# Side-chain preferences of a minibinder against an Actinomycetes N-acetyltransferase

The starting design was an 85-residue minibinder with four helices and a C-terminal tail, modelled against an N-acetyltransferase from Actinomycetes. All structures were computed and each effect was inferred by comparing predicted interfaces, so nothing here was measured.

Target sequence: MPEPLRITGDGLVLREWTSEDLPVMVELFDDPAVAHRTPLVSPFDEAAARDYLQAIRESEGKRINLAITTDGLRPLGEILLSLTRGTIGYAVGAVHRGQGLAPRATRLLTEYAHTTLGLPRVLLQIEPDNGPSVAVADRLGFRLTDEEPEYVTGKGGRAYTLLTWAHETEG

Starting binder: SLADDDSVSDAELRRLFNKALPEMARMFGGTAEEVYGLWEAELAELRAAPDTPANRIRIRQIRRQMGLMIEDGPDYLQWINFNEI

Predicted complex (target, then binder):
Amino acid sequence: MPEPLRITGDGLVLREWTSEDLPVMVELFDDPAVAHRTPLVSPFDEAAARDYLQAIRESEGKRINLAITTDGLRPLGEILLSLTRGTIGYAVGAVHRGQGLAPRATRLLTEYAHTTLGLPRVLLQIEPDNGPSVAVADRLGFRLTDEEPEYVTGKGGRAYTLLTWAHETEG
Amino acid sequence: SLADDDSVSDAELRRLFNKALPEMARMFGGTAEEVYGLWEAELAELRAAPDTPANRIRIRQIRRQMGLMIEDGPDYLQWINFNEI
Repeated sequence: MPEPLRITGDGLVLREWTSEDLPVMVELFDDPAVAHRTPLVSPFDEAAARDYLQAIRESEGKRINLAITTDGLRPLGEILLSLTRGTIGYAVGAVHRGQGLAPRATRLLTEYAHTTLGLPRVLLQIEPDNGPSVAVADRLGFRLTDEEPEYVTGKGGRAYTLLTWAHETEG
Repeated sequence: SLADDDSVSDAELRRLFNKALPEMARMFGGTAEEVYGLWEAELAELRAAPDTPANRIRIRQIRRQMGLMIEDGPDYLQWINFNEI
């Protein structure tokens, strides 16, 4: 059996979720900003956390979902990579925001995607008015593409316009 | 791709959606079914409305999104990034 995925760097340890994490997952994701910005079910309770972890386990080969930690212990958020779309997404717990976790985790997973997985191109899809996420993309060397906007509908019929940013390997 | 296939009826899209739904429901609860239902309601209104170029464009846009959700499943819903700095 393959060893659990663990990516270390920039003061972070990105690791696989475990069932022992479920109470912390509830704490991180049962939050109004998460409910507003993500497709995660709201309220996000223990039953939702169990279902989510099971779905992560069933998506092996299609997606990578990692807990963001500093020491491998307590999760502070999640970062994920869709292997089918090449897109990265993240969610940082409310009390942990403003600590540079998202840009550091995104850089680590982008590097892993390029070097270990051999993906030539990694994507972020960001609402244009999401200034902090745009700043993360810009700081990390992602470039806004000329691809058409994605028009997506989420919870409660909320319409999203997403612009695609790409990070490509240097030849 | 299903998103660009005008030959597939609304009823067949619903059947395909029902087959795709369990995976999305496990990860994201009722969101996919809620959104798909909203799309179906809007289609019903548009098809009852006058047949204008604007209404035809909106119908195609909705059906494209239906096809994308069916084909991409959970990946259709996993694109959002939080505000953080």

On binder helix 1, E23 and R26 formed salt bridges with target K62 and E58, while M27 and F28 supplied hydrophobic contacts. Helix 2 ran along target residues 153–156. Helix 4 placed D75 among target R63, S82, T84 and R85, and the tail lay against target R37, Y90 and P132.

## Helices 1 and 2

L38M was predicted to leave the binder about as potent at binding as the starting design. On helix 2, leucine had only grazed target G156 and G157, whereas the longer methionine rested against them. That extra contact with a glycine-rich turn brought no clear benefit, so L38 stayed.

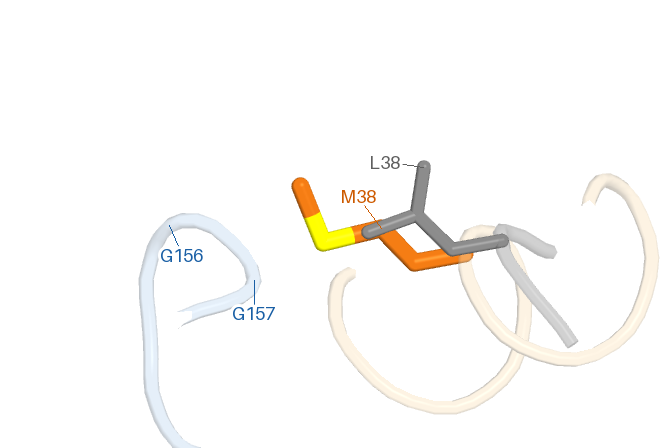
L38M beside target G156 and G157, with the old side chain in gray, the new one in orange and target residues in blue. In every panel, a dashed line is a polar contact in that particular model; the discussion ignores those that don't recur across predictions.

For R26W, on helix 1, the predicted binding verdict was worse. Tryptophan lay against target D51, Q54 and A55 but gave up arginine's salt bridge to E58, and binder M27 lost contact with target Y52. A bulky ring may have been a poor trade for a polar interaction on this acidic helix.

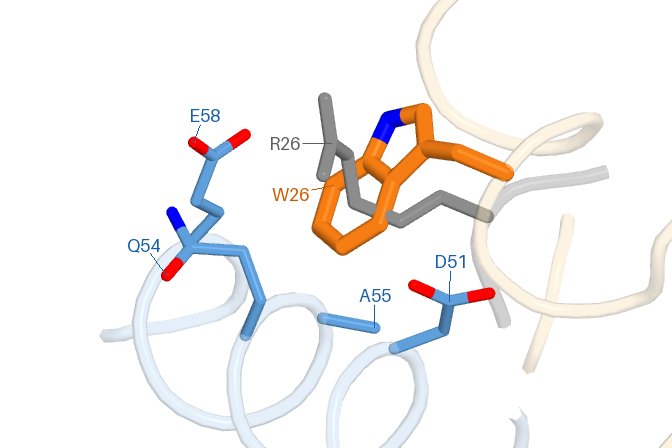
R26W with target D51, Q54, A55 and E58.

## Helix 4 and the tail

Relative to the starting design, W79S was predicted to bind far better. Tryptophan had made only glancing contact with target R85, Q125 and L162. Serine hydrogen-bonded to R85 and sat against T87, while binder F82 gained backbone hydrogen bonds with target R37 and Y90. The small polar residue plausibly let helix 4 and the tail settle more closely. This variant became the working design.

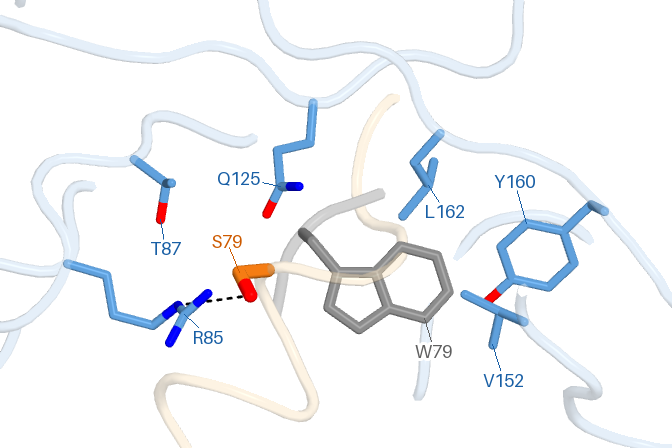
W79S among target R85, T87, Q125, V152, Y160 and L162.

Q78N left the expected binding strength about level with the working design. Both amides touched target L80 from helix 4. Binder N81 gained hydrogen bonds to target T38 and Y160, but binder F82 lost its backbone bond to target R37, so the changes may have cancelled. Q78 was retained.

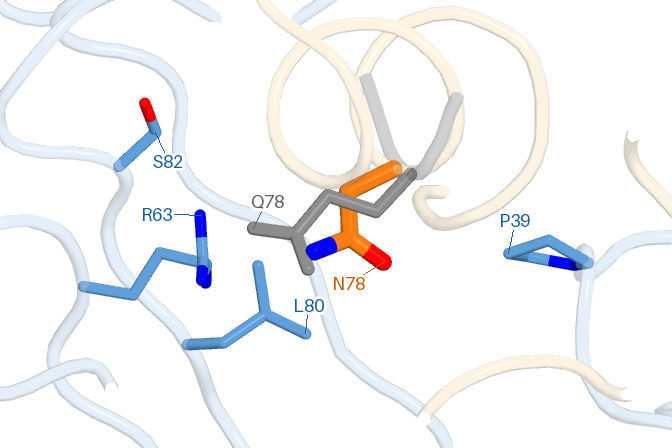
Q78N near target P39, R63, L80 and S82.

The computed verdict on N81G+E84L, both in the tail, was improved binding. N81 had leaned on target R37, which glycine hardly reached. Leucine gave up E84's salt bridges to target R37 and R97, but kept the backbone bonds to Y90 and V92 and added V34 to its contacts with A33, R37 and A91. Hydrophobic fit or glycine's flexibility could have helped, though neither mutation was tested alone. Both joined W79S in the working design.

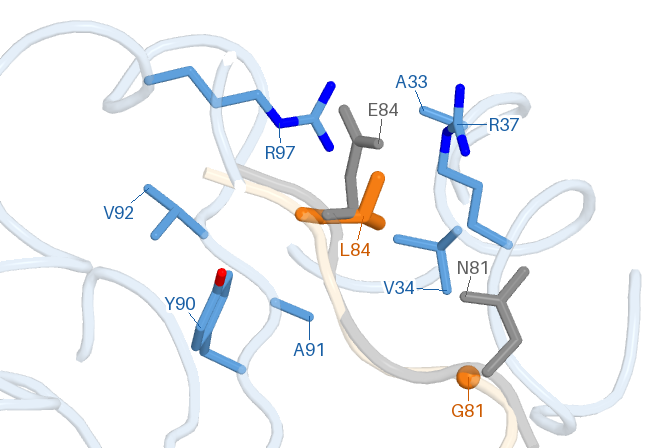
N81G+E84L with target A33, V34, R37, Y90, A91, V92 and R97.

## The charged residues of helix 1

Compared with this new working design, R26H probably bound about the same, according to the prediction. Histidine replaced the salt bridge to target E58 with a hydrogen bond and touched Q54 and A55. Together with R26W, this suggested that a moderately sized polar partner for E58 was sufficient. The mutation was not carried forward.

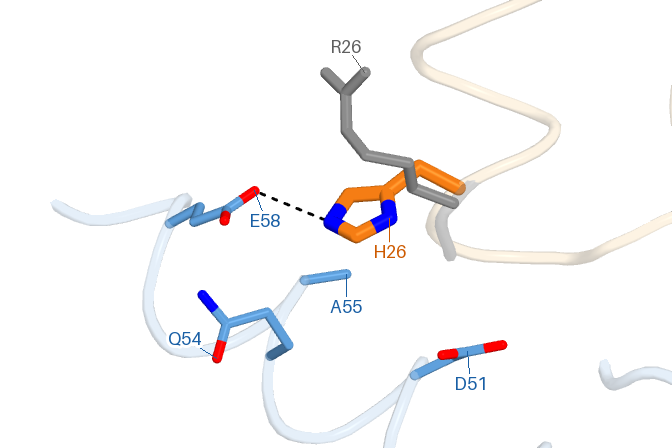
R26H beside target D51, Q54, A55 and E58.

E23R was expected to leave the binder roughly equally potent. Glutamate had formed salt bridges with target K62 and R63, whereas arginine found no lasting partner. Either those bridges contributed little or shifts elsewhere compensated, such as a new hydrogen bond from binder Q65 to target E150. E23 stayed.

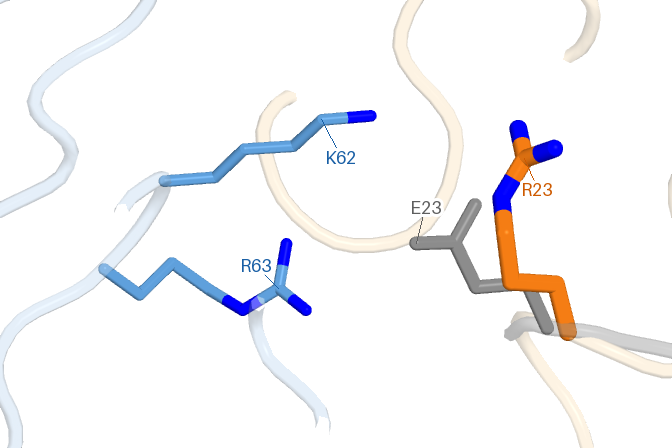
E23R with target K62 and R63.

## The tail and helices 2 and 4

For L84M+I85Q, predicted binding held steady, although the tail lay quite differently. Residue 84 left the patch around target A33 and V34 to lie against Y90, L124 and I126, and residue 85 moved from around target P132 to R37. The alternative arrangement seemed comparable and was not adopted.

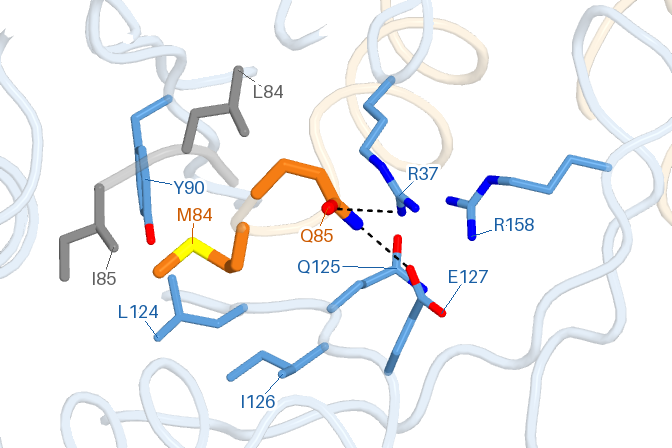
L84M+I85Q, with the old binder laid onto the new pose, near target R37, Y90, L124 and I126.

Relative to the working design, L38S+L77Y was predicted to bind far worse. Serine lost most of L38's contact with target T153. Tyrosine kept L77's contact with target P39 and added a hydrogen bond to the T153 backbone, while binder T31 lost its bond to the P39 backbone. Helix 2 may have been unsettled, but the loss could not be assigned to either mutation.

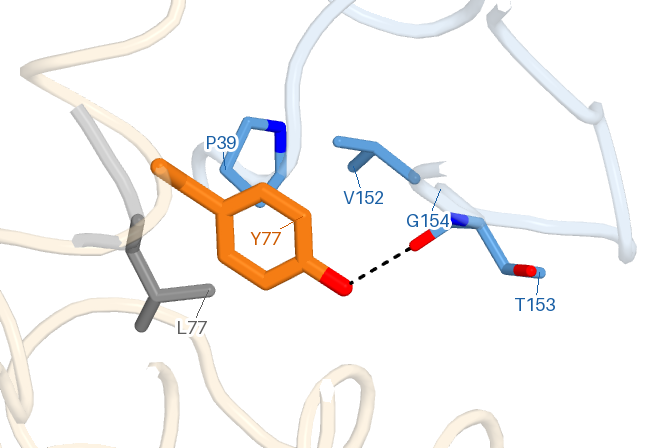
L77Y near target P39, V152, T153 and G154.

I85Q alone made little difference to modelled potency. At the binder's C-terminus, glutamine kept isoleucine's contacts with target Y90, A102 and P132, lost P103 and V136, and gained a backbone hydrogen bond with G98. The position apparently did not require a hydrophobic side chain, and I85 remained.

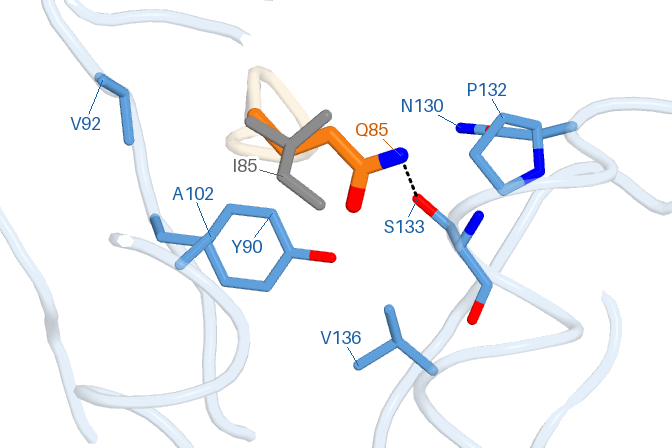
I85Q among target Y90, A102, P132 and V136.

The predicted verdict for Q78E was essentially unchanged binding, and it was set aside. Glutamate still touched target L80 but lost glutamine's contact with R63, despite their opposite charges. Placing an acid near an arginine did not guarantee a salt bridge.

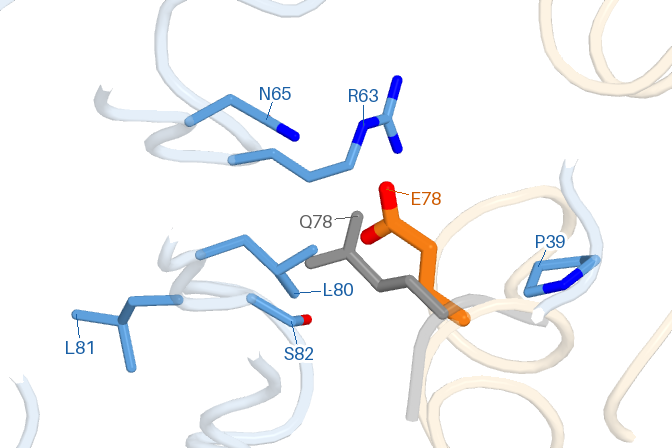
Q78E with target R63, N65, L80 and S82.

Against the working design, D75Y was expected to bind far worse. On helix 4, aspartate had formed a salt bridge with target R63 and a hydrogen bond with S82 while nestling against T84 and R85. Tyrosine made neither bond and lay against target S59, K62 and R63 instead, and binder E23 lost its bridge to K62. The ring was probably too large for this polar site.

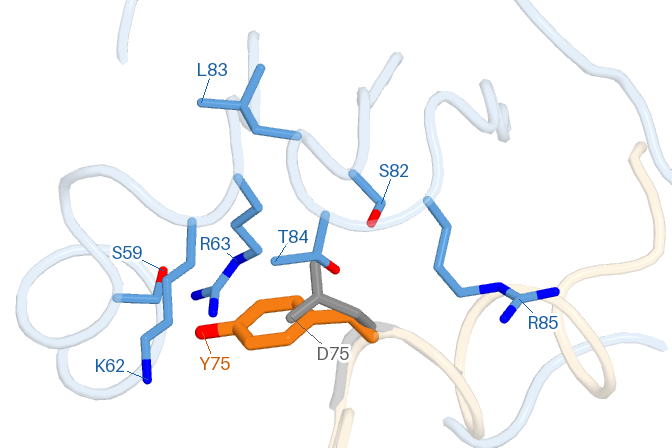
D75Y among target S59, K62, R63, S82, T84 and R85.

F82L left the binder about equally potent in the prediction. Phenylalanine had contacted a broad target surface, including T38, P39, L40, L80 and Y90, whereas leucine only brushed R37 and T38. The contacts did not explain why that loss was tolerated. F82 was kept.

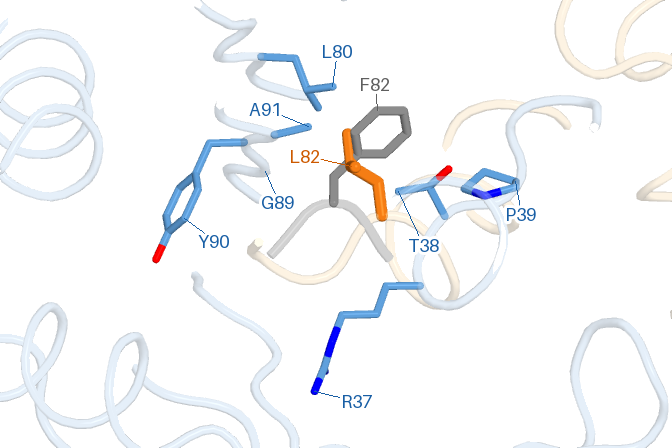
F82L with target R37, T38, P39, L80 and Y90.

For L77R, the computed binding verdict was worse. Arginine still touched target P39, but binder F28 lost contact with target L40, and binder T31 lost its hydrogen bond to the P39 backbone. That bond had also disappeared with L38S+L77Y, suggesting that larger, more polar residues at position 77 disturbed the fit around the proline.

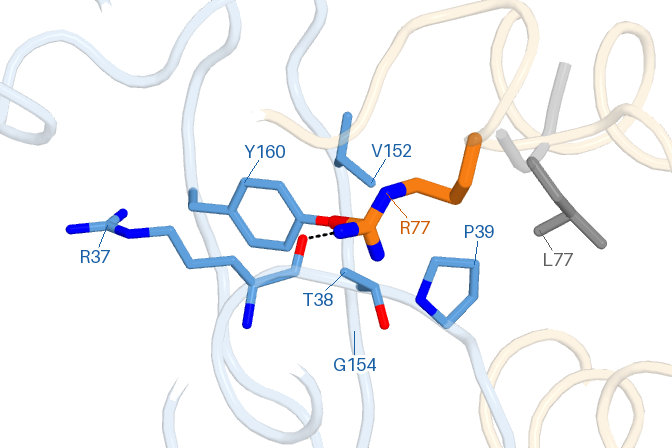
L77R near target R37, T38, P39, V152, G154 and Y160.

Relative to the working design, Y76Q was modelled as binding far worse. From helix 4, tyrosine had rested against target R85 and hydrogen-bonded to E150. Glutamine scarcely reached R85 and lost the bond, although binder R64 and Q65 picked up E150. The ring probably offered a combination of reach and flat surface that the amide lacked.

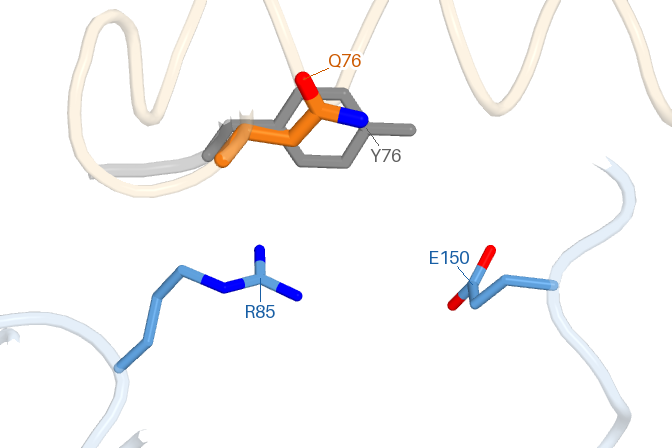
Y76Q with target R85 and E150.

I80W+N83L was predicted to make the binder less potent than the working design. Tryptophan exchanged I80's contact with target L162 for V152 and G154. Leucine added contacts with target Y90, I126 and S133, and both positions kept their backbone hydrogen bonds. Elsewhere, binder S79, E42 and R58 lost hydrogen bonds to target R85, T153 and Y151, respectively. The added bulk may have displaced these polar contacts, though neither mutation was isolated.

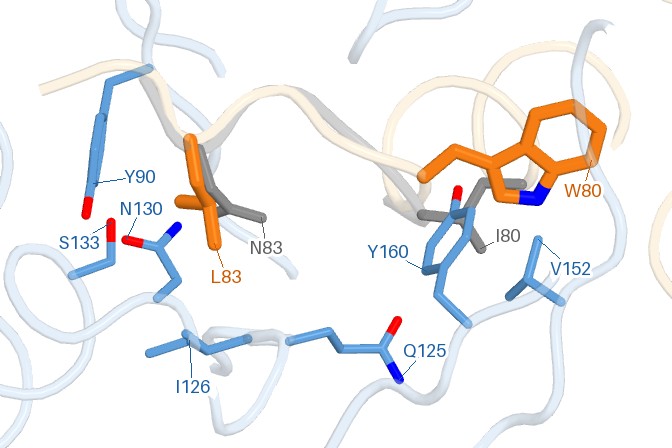
I80W+N83L among target Y90, I126, N130, S133, V152 and Y160.

The modelled verdict on D75Q+L84W was steady binding, so the working design stood. Glutamine replaced D75's salt bridge to target R63 with a hydrogen bond and, unlike tyrosine, stayed beside S82. Tryptophan covered target V34, R37, T38, A91 and R97 but lost L84's backbone bonds to Y90 and V92. Both mutations may have been tolerated, or one may have offset the other.

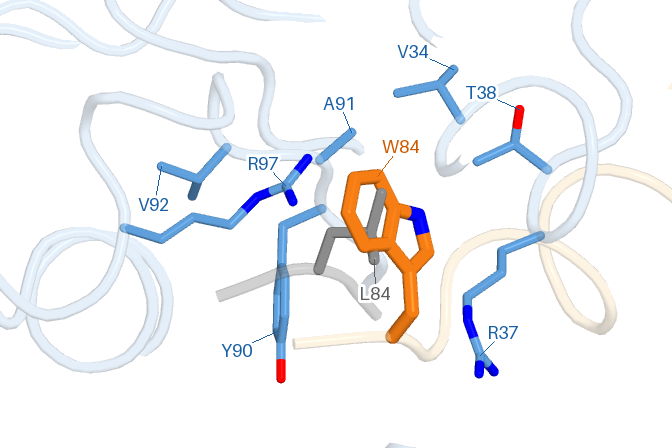
L84W with target V34, R37, T38, Y90, A91, V92 and R97.

## Helix 2 and the target strand around T153

Relative to the working design, W39L was predicted to bind better. Leucine kept tryptophan's contact with target T153 but could not replace its hydrogen bond to that residue's backbone. Binder Q65, on helix 3, now bonded to that backbone and touched target V152, while binder R64 formed a salt bridge with target E150. The smaller residue may have made room for helix 3, though the same gains had accompanied I80W+N83L and could not be the whole explanation. W39L was carried forward.

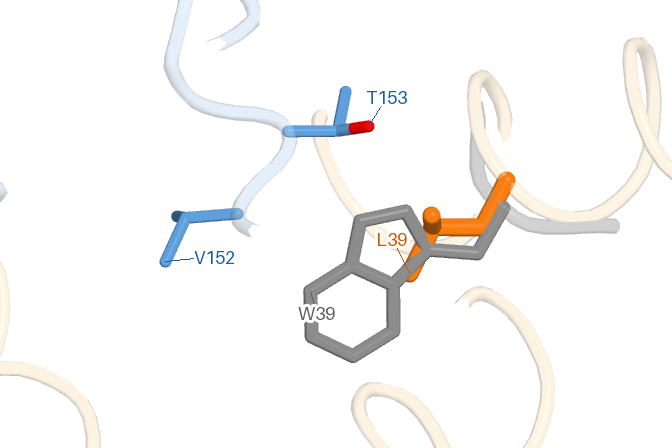
W39L beside target V152 and T153.

## The whole interface

The best design overall was W39L+W79S+N81G+E84L. It was predicted to bind far better than the starting design, and its interface was modelled with confidence.

Final binder: SLADDDSVSDAELRRLFNKALPEMARMFGGTAEEVYGLLEAELAELRAAPDTPANRIRIRQIRRQMGLMIEDGPDYLQSIGFNLI

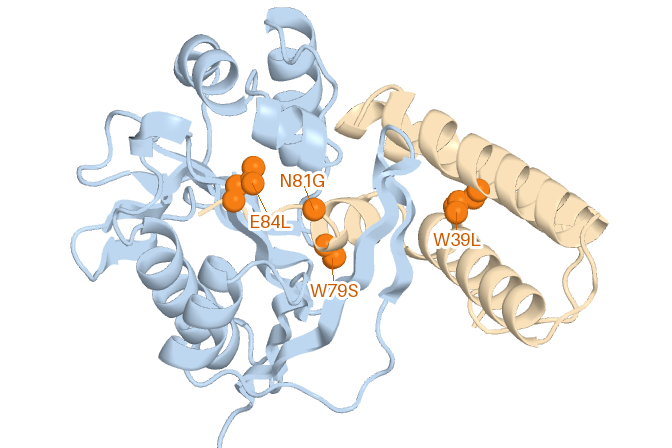
The final complex, with the target in pale blue, the binder in pale orange and side chains that differ from the start as orange spheres.

The predictions favored a binder anchored by helix 4. Its preferred residues were a compact polar one at 75 for target R63 and S82, tyrosine at 76, leucine at 77 against target P39, and a small hydrogen-bonding one at 79 for target R85 and T87. On helix 2, leucine was favored over tryptophan at 39. The tail attached through backbone hydrogen bonds around target Y90 and V92, and fared better with glycine at 81 and leucine at 84 as a pair. Binder positions 23, 78, 82 and 85 tolerated the substitutions tried.

The predictions argued against tryptophan at binder positions 26 and 79, tyrosine at 75, glutamine at 76 and arginine at 77, as well as the pairs L38S+L77Y and I80W+N83L. They generally favored side chains sized to preserve the surrounding fit and hydrogen bonds over those that simply added bulk.